Researcher: The target is gamma-soluble NSF attachment protein, and the binder is an antibody Fv, a heavy-chain and a light-chain variable domain.
Target sequence: MAAQKINEGLEHLAKAEKYLKTGFLKWKPDYDSAASEYGKAAVAFKNAKQFEQAKDACLREAVAHENNRALFHAAKAYEQAGMMLKVSNTVSKWLWRYSELANS
Starting heavy-chain and light-chain sequences: VH: QVQLVQSGAEVKKPGSSVKVSCRASGGTFTDYDFSWVRQAPGQGLEWMGGIDPESGSTHYAQKFQGRVTITADASTSTAYMELSSLRSEDTAVYYCARFTGYYDLFEGRSNRAMDYWGQGTLVTVSS VL: AIRMTQSPSSVSASVGDRVTITCRASQSIGYELAWYQQKPGKAPKLLIYSADRLESGVPSRFSGSGSGTDFTLTISSLQPEDFATYYCQQDSDSDGTFGPGTKVDIK

Structure prediction before any mutation:
Amino acid sequence: MAAQKINEGLEHLAKAEKYLKTGFLKWKPDYDSAASEYGKAAVAFKNAKQFEQAKDACLREAVAHENNRALFHAAKAYEQAGMMLKVSNTVSKWLWRYSELANS
Amino acid sequence: QVQLVQSGAEVKKPGSSVKVSCRASGGTFTDYDFSWVRQAPGQGLEWMGGIDPESGSTHYAQKFQGRVTITADASTSTAYMELSSLRSEDTAVYYCARFTGYYDLFEGRSNRAMDYWGQGTLVTVSS
Amino acid sequence: AIRMTQSPSSVSASVGDRVTITCRASQSIGYELAWYQQKPGKAPKLLIYSADRLESGVPSRFSGSGSGTDFTLTISSLQPEDFATYYCQQDSDSDGTFGPGTKVDIK
């Protein structure tokens, strides 16, 4: 059901946010685990046809991969975010970002 | 809604120890670090150390290393600070504070601060 | 360890004045700086985190700026409830070092 898939997406967002917490000895976020949970959230939202939420989760996944210096995975996540959008201006911005990462 | 409630004022003799408690409510205790900060009369704020209740890991300011012990009990949502070998210079108000650290992915910056504070505990050290 | 300084140590001001307080770190701390307000007999209260981000519920007359080693807290139009002592704090390393404080008094 769509409602259960939405709740699944929200649970994965919450898990991702926990991996971004820092503390006295956890000086760096766990970007890799955060990106993984954002990706799972994006899939859950896509399956629930919540394309705006799926796009936001893909974008968060992409930025987490960038922070982790995983540029290949960041580019893939930006591409997925673009596929969720229907507005040409926003798609153009993300295609530019994707092209920039692929050429570096 | 978030509250940190500390134990009451104490009068101590030089050479003894004091243990101050800080009970947290209105959040998930193990999701946050907790810090202890003191303030001598008429003086500024002095950070003493902190704890991650989830792992039990601590970090102490160099000045207090060896005299301060910070602990946490997740079952009671309570942090503790114990200061040993007390001197008159240790007369101060002792605060606990919740430390929040969160990385803003889009800004590329950490958001780190002590967002909630206890009411303070006056510890007086006199002979 | 990172040392923090504040300037001025005190300031006398009238309601409606613009007040500027500076904080300097002995080495770069990026944006890892917070500002706290403390009134007599009360616990400190968070005003600004990450150098320039306003905490929820804090009046917009408070603002922060700076990065690296030099930081500023500004009160655009001083109100009667703003007479207090203001502290900066760095958290760039494992220590949470405070500045010495700036007292804002009524003129």
Residues are numbered sequentially along each chain. Where does the antibody sit?

Modeller: On a loop and the helices beside it. The target loop K21 to P29 offers F24, L25 and W27, large hydrophobic side chains, with K18, K21 and K28 adding positive charge nearby. Next to it, L20, Y31, Y38, L59, R60, V63, A64 and N67 form a helical surface. In the starting design, heavy-chain D33 hydrogen-bonds to the backbone of F24, heavy-chain L105 and F106 cover the helices, and heavy-chain G101 and R112 hold T22. Both the structures and the shifts in binding are computed by a model that scores predicted interfaces; nothing here is measured.

Researcher: Trial 1 is heavy-chain D31Y + L105G + R112K. Is this variant preferred over the running best, which is still the starting design?

Modeller: No, the running best is predicted to bind better, and it stays. L105 packs against target L20, Y38, R60, V63 and A64, R112 hydrogen-bonds to T22, and D31 lies near K18 and K21. The variant has no reliable predicted pose, so its new contacts are unknown. Glycine has no side chain to fill L105's place, which may contribute, but the three substitutions aren't separated.

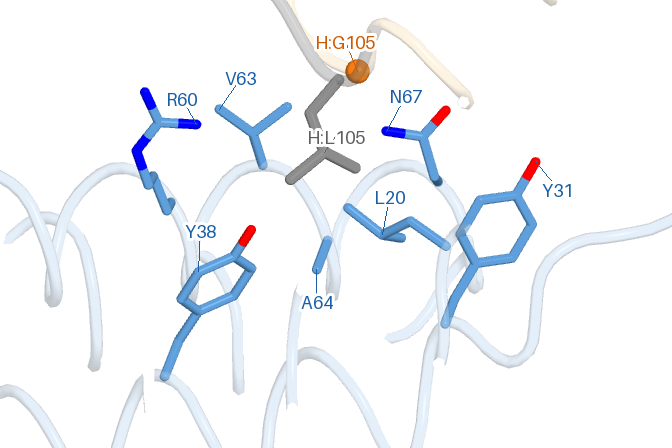
Heavy-chain L105G laid onto the earlier pose, near target L20, Y38, R60, V63 and A64, with the old side chain gray, the new one orange and the target blue. These views use one predicted model apiece and draw its polar contacts as dashes; the discussion ignores those that don't recur across predictions.

Researcher: Trial 2 is heavy-chain Y32G + Y103S. Is it worth pursuing for binding?

Modeller: No, it is predicted to bind worse, so nothing carries forward. Y103 packs on target P29, Y31 and N67, hydrogen-bonds to N67, and pairs backbone to backbone with L20. Y32 only comes near K21. The model can't place the variant confidently, but serine is probably too small to replace the tyrosine ring's packing.

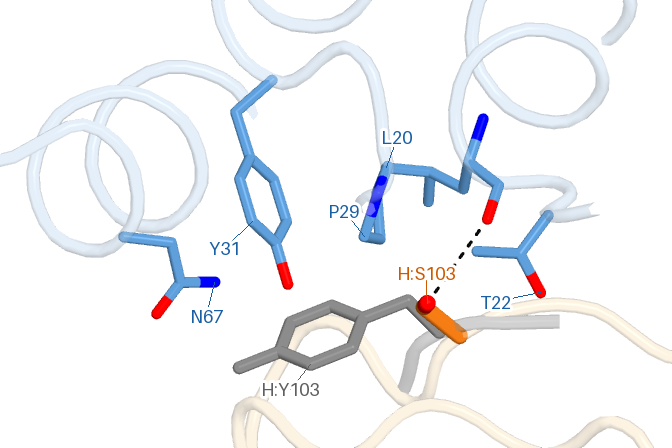
Heavy-chain Y103S beside target L20, P29, Y31 and N67.

Researcher: Trial 3 is heavy-chain D33L + light-chain D91N + S92D. Would you expect it to raise or lower binding?

Modeller: Lower it, most likely, and the running best stands. Heavy-chain D33 packs on target F24 and hydrogen-bonds to its backbone. Leucine's side chain can't make that hydrogen bond, a likely cost. The two light-chain positions have no steady target contact beforehand, and there is no dependable pose to show what they do afterwards.

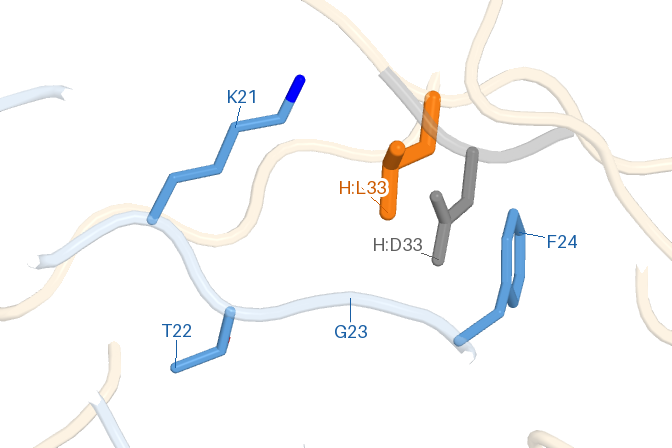
Heavy-chain D33L beside target G23 and F24.

Researcher: Trial 4 is heavy-chain D31N + light-chain S92D. Which binds more strongly, this or the running best?

Modeller: The running best, by prediction, so it is kept. D31 sits close to target K18 and K21 without firm contact. Asparagine is neutral, so an attraction to those lysines may be lost. Light-chain S92D is also present, as it is in trial 3, and neither trial isolates it. The variant's own interface isn't resolved.

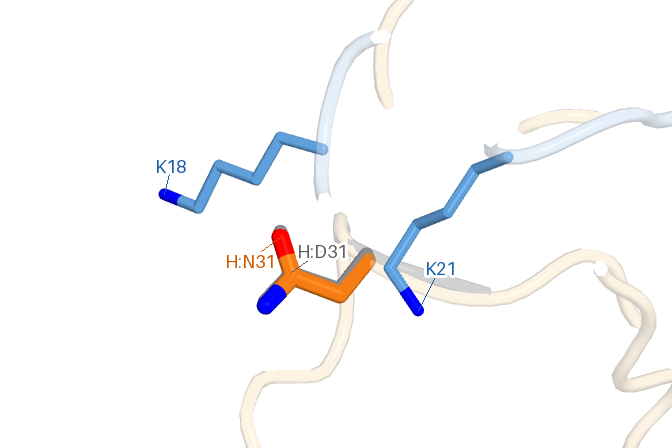
Heavy-chain D31N laid onto the earlier pose, near target K18 and K21.

Researcher: Trial 5 is heavy-chain D52K + G101N + L105Y. Does it compromise binding?

Modeller: Yes, binding is predicted to be compromised, and the variant is dropped. D52 has no steady contact to lose, but G101 pairs with target T22 through the backbone, and L105 packs among L20, Y38, R60, V63 and A64. Tyrosine is bulkier than leucine and carries a polar hydroxyl, so it may suit that mostly hydrophobic surface poorly. Without a trustworthy pose, the blame can't be divided.

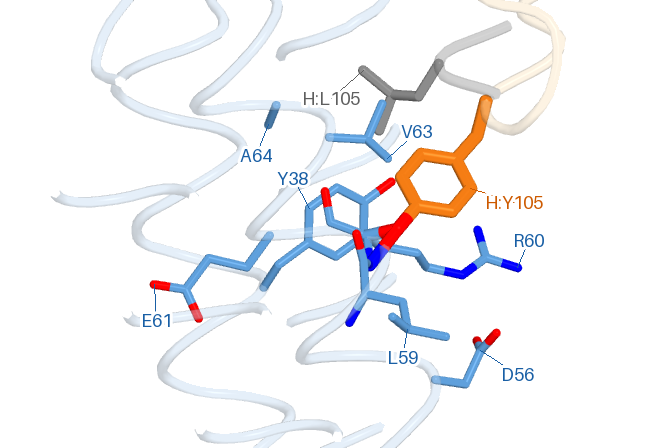
Heavy-chain L105Y beside target Y38, L59, R60, V63 and A64.

Researcher: Trial 6 is heavy-chain S35R + F106M. Is it preferred over the running best?

Modeller: Yes, it is predicted to bind better, and both substitutions carry forward. S35 is merely near target F24, whereas R35 packs on it, plausibly because arginine is much longer. M106 keeps F106's packing on R60 and V63 but gives up L59. Nearby, heavy-chain H59 gains packing on F24 and R112 gains W27, while F99 loses F24. The gain belongs to the pair.

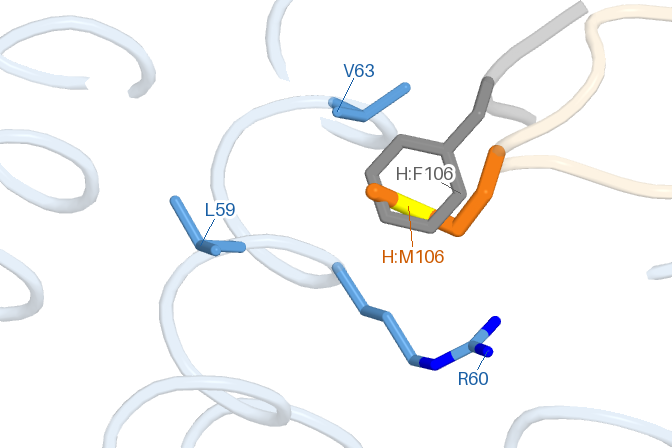
Heavy-chain F106M beside target L59, R60 and V63.

Researcher: Trial 7 is heavy-chain L105I + S110Y. Is this one worth pursuing?

Modeller: No, it is predicted to bind worse, so the trial 6 design remains the running best. There, L105 also packs on target Y31, along with its earlier partners. Isoleucine is just as hydrophobic but branches differently, so shape may matter here as well as greasiness. S110 has no steady contact beforehand, and the uncertain pose doesn't show where Y110 goes.

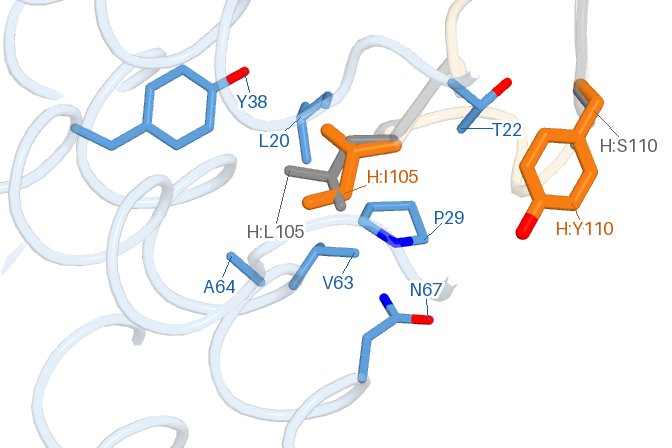
Heavy-chain L105I + S110Y beside target L20, T22, P29, Y38, V63 and A64.

Researcher: Trial 8 is heavy-chain T30S + D33T + R35S. Does it raise or lower binding?

Modeller: Lower it, and by a large margin, according to the prediction. The running best is unchanged. D33 and R35 both pack on target F24, and D33 also bonds to its backbone; T30 has no steady contact. Both replacements at F24 are smaller, so lost coverage there is a reasonable suspicion, though no confident structure confirms it.

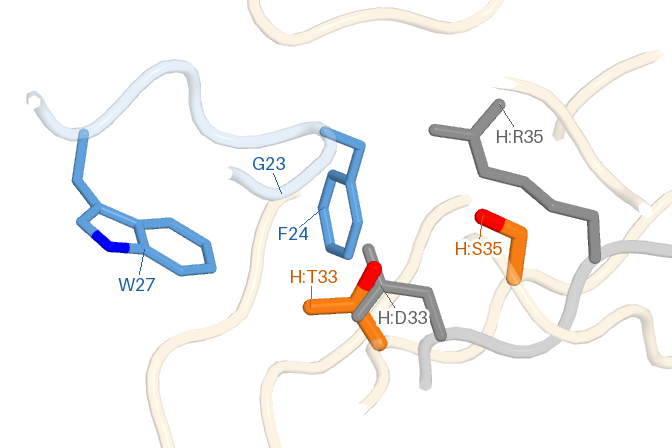
Heavy-chain D33T + R35S beside target G23, F24 and W27.

Researcher: Trial 9 is heavy-chain S57N + G101F + R112Y. How does it rank against the running best?

Modeller: The running best is predicted to bind far more strongly and is retained. S57 packs on target L25, G101 pairs with T22 backbone to backbone, and R112 hydrogen-bonds to T22 while packing on W27. A phenylalanine side chain where glycine has none may crowd the T22 pairing. The model offers no solid pose, and all three positions touch the target, so the cause stays open.

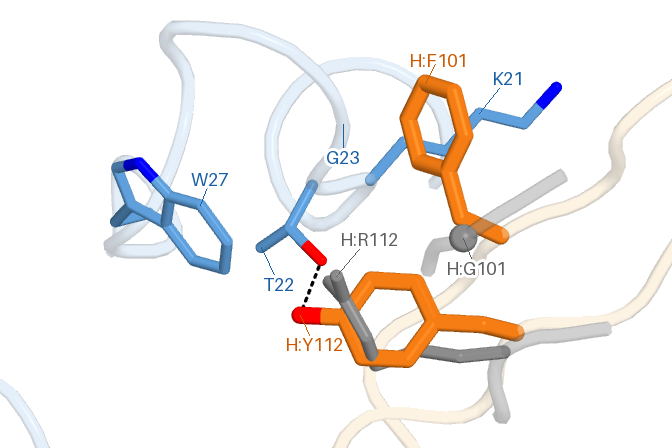
Heavy-chain G101F + R112Y beside target T22, G23 and W27.

Researcher: Trial 10 is heavy-chain D33L + G101H + L105M. Does that compromise binding?

Modeller: Yes, severely, by prediction, and none of it is kept. The trial alters D33's bond to the F24 backbone, G101's pairing with T22 and L105's packing on the helices all at once. Methionine is hydrophobic but more flexible than leucine, so it may fill the space less well. The replacement contacts can't be read with confidence.

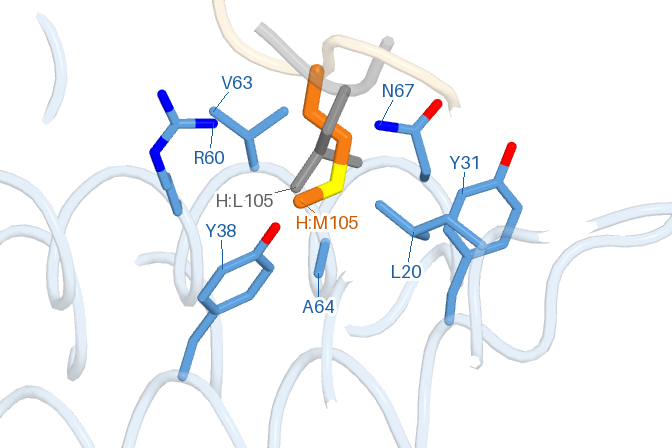
Heavy-chain L105M beside target L20, Y31, Y38, R60, V63 and A64.

Researcher: Trial 11 is heavy-chain H59Y + Y103V. Is it preferred over the running best?

Modeller: No, the running best is predicted to bind better and stays in place. This time the pose is readable. Y59 still packs on target F24, as H59 does. V103 keeps the backbone pairing with L20 and the packing on P29 but loses Y31, probably because valine has no aromatic ring to reach it. Elsewhere, heavy-chain D33 stops packing on F24, S57 loses L25 and R112 loses W27. New contacts to G23, and from light-chain S94 to F24, don't appear to compensate.

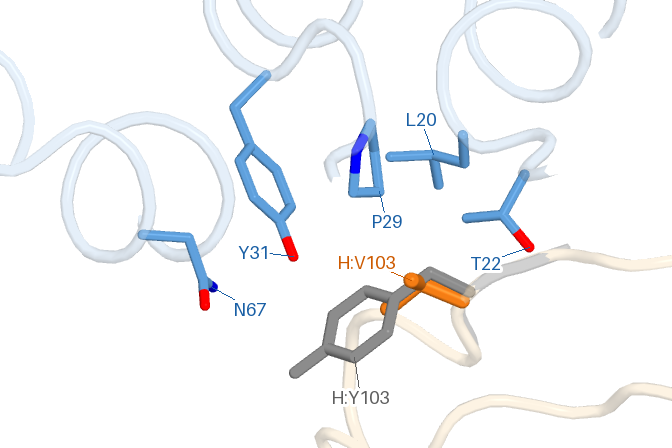
Heavy-chain Y103V beside target L20, P29 and Y31.

Researcher: Trial 12 is heavy-chain R35L + R112Y + light-chain D93L. Is it worth pursuing?

Modeller: No, predicted binding is worse, and the running best holds. R35 packs on target F24, R112 hydrogen-bonds to T22 and packs on W27, and light-chain D93 is only near W27. Both heavy-chain changes remove a positively charged, hydrogen-bonding arginine, which may be costly. The variant's pose is too uncertain to say which loss matters.

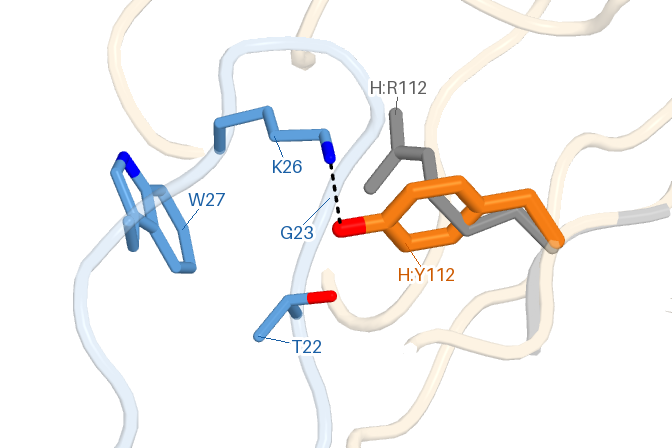
Heavy-chain R112Y beside target T22, G23 and W27.

Researcher: Trial 13 is heavy-chain D52Y + S55R + Y102N. Does it raise or lower binding?

Modeller: Raise it, by a large margin in the prediction, and all three substitutions carry forward. D52 and S55 sit near target F24 and L25 without engaging them; Y52 and R55 both pack on L25, likely because they are larger. N102 hydrogen-bonds to K21, where Y102 is only close by. Heavy-chain Y103 gives up its backbone pairing with L20 but packs on L20 and bonds to Y31. The three aren't tested apart.

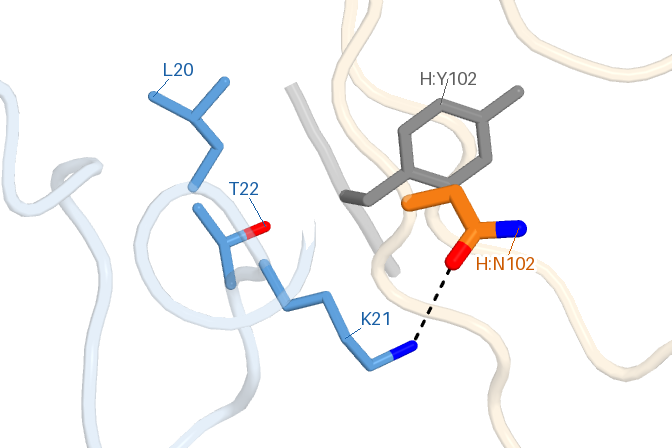
Heavy-chain Y102N beside target L20, K21 and T22.

Researcher: Trial 14 is heavy-chain S110Y + light-chain D91N + S94E. How does it rank against the running best?

Modeller: The variant is predicted to bind more strongly and becomes the running best. Y110 packs on target T22 and P29, where S110 is only nearby, and light-chain E94 packs on F24 and W27. Greater size plausibly helps both. Light-chain N91 stays as loosely placed near W27 as D91. Heavy-chain N102 loses its bond to K21, so that contact isn't essential to the gain.

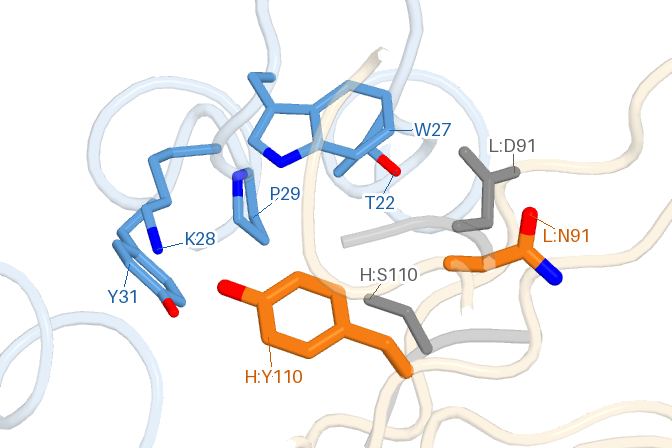
Heavy-chain S110Y + light-chain D91N beside target T22, W27, K28 and P29.

Researcher: Trial 15 is heavy-chain Y52K + F99K + light-chain E94G. Does it compromise binding?

Modeller: Yes, binding is predicted to be far weaker, so the trial 14 design stays. Y52 packs on target L25, F99 on W27, and E94 on F24 and W27. Two new lysines add positive charge beside a target loop already rich in lysine, which may repel. No credible pose is available, and the three losses can't be separated.

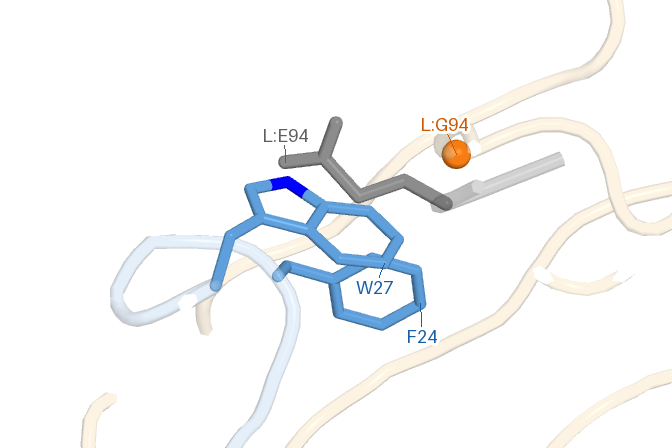
Light-chain E94G beside target F24 and W27.

Researcher: Trial 16 is heavy-chain N102Y + G108R. Is it preferred over the running best?

Modeller: No, the running best is predicted to bind better. R108 gains a salt bridge with target E66, and Y102 sits loosely near L20, K21 and T22, much as N102 does near K21. Heavy-chain Y103 regains N67 and its backbone pairing with L20, but loses its packing on L20 and its bond to Y31. These contacts don't clearly explain the drop.

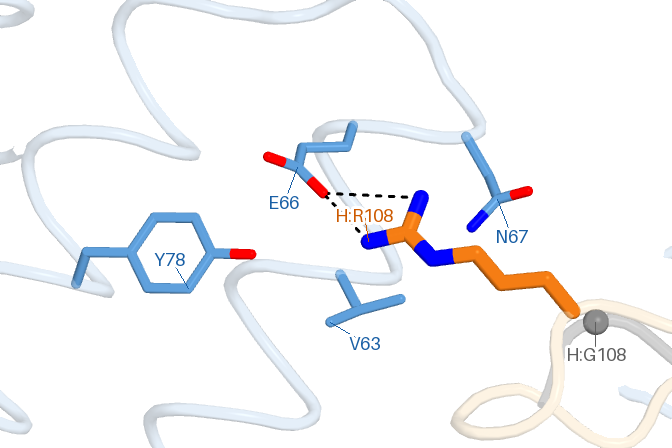
Heavy-chain G108R beside target V63, E66 and N67.

Researcher: Which design ends up as the overall best?

Modeller: The trial 14 design, predicted to bind far better than the start. It combines heavy-chain S35R + F106M + D52Y + S55R + Y102N + S110Y with light-chain D91N + S94E.
Final heavy-chain and light-chain sequences: VH: QVQLVQSGAEVKKPGSSVKVSCRASGGTFTDYDFRWVRQAPGQGLEWMGGIYPERGSTHYAQKFQGRVTITADASTSTAYMELSSLRSEDTAVYYCARFTGNYDLMEGRYNRAMDYWGQGTLVTVSS VL: AIRMTQSPSSVSASVGDRVTITCRASQSIGYELAWYQQKPGKAPKLLIYSADRLESGVPSRFSGSGSGTDFTLTISSLQPEDFATYYCQQNSDEDGTFGPGTKVDIK

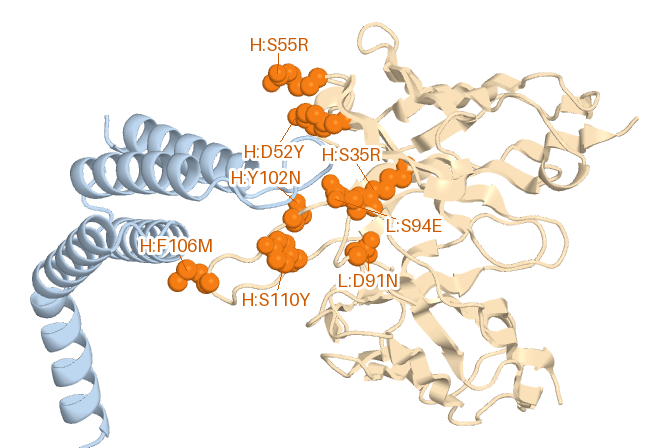
The whole final complex, target pale blue and binder pale orange, with side chains that differ from the start as orange spheres.

Researcher: What does this target want from a binder?

Modeller: The predictions favor broad coverage of target F24, L25 and W27. Heavy-chain R35, Y52 and R55 and light-chain E94 suit that job, all larger than the residues they replace or able to reach further. Heavy-chain D33 is best left as aspartate, since leucine and threonine both appear only in losing trials.

At the helices, heavy-chain L105 looks demanding: glycine, tyrosine, isoleucine and methionine all come with losses, though always beside other substitutions. M106 is acceptable next to it. Heavy-chain Y103 favors an aromatic ring that reaches Y31; serine and valine fare worse.

Around T22, the predictions favor glycine at heavy-chain 101 and arginine at 112, where even lysine sits in a losing variant. Y110 depends on its company: it appears in a loss with L105I and in a gain with the light-chain changes. Heavy-chain D31, which forms a salt bridge with K18 in the final model, is worth keeping acidic.

What to avoid is added positive charge facing the lysine-rich loop without a clear partner, and small residues where F24 needs covering. Nor does one new salt bridge guarantee a gain, as G108R shows. Most of these substitutions are tested in groups, so each lesson is a lead to test singly.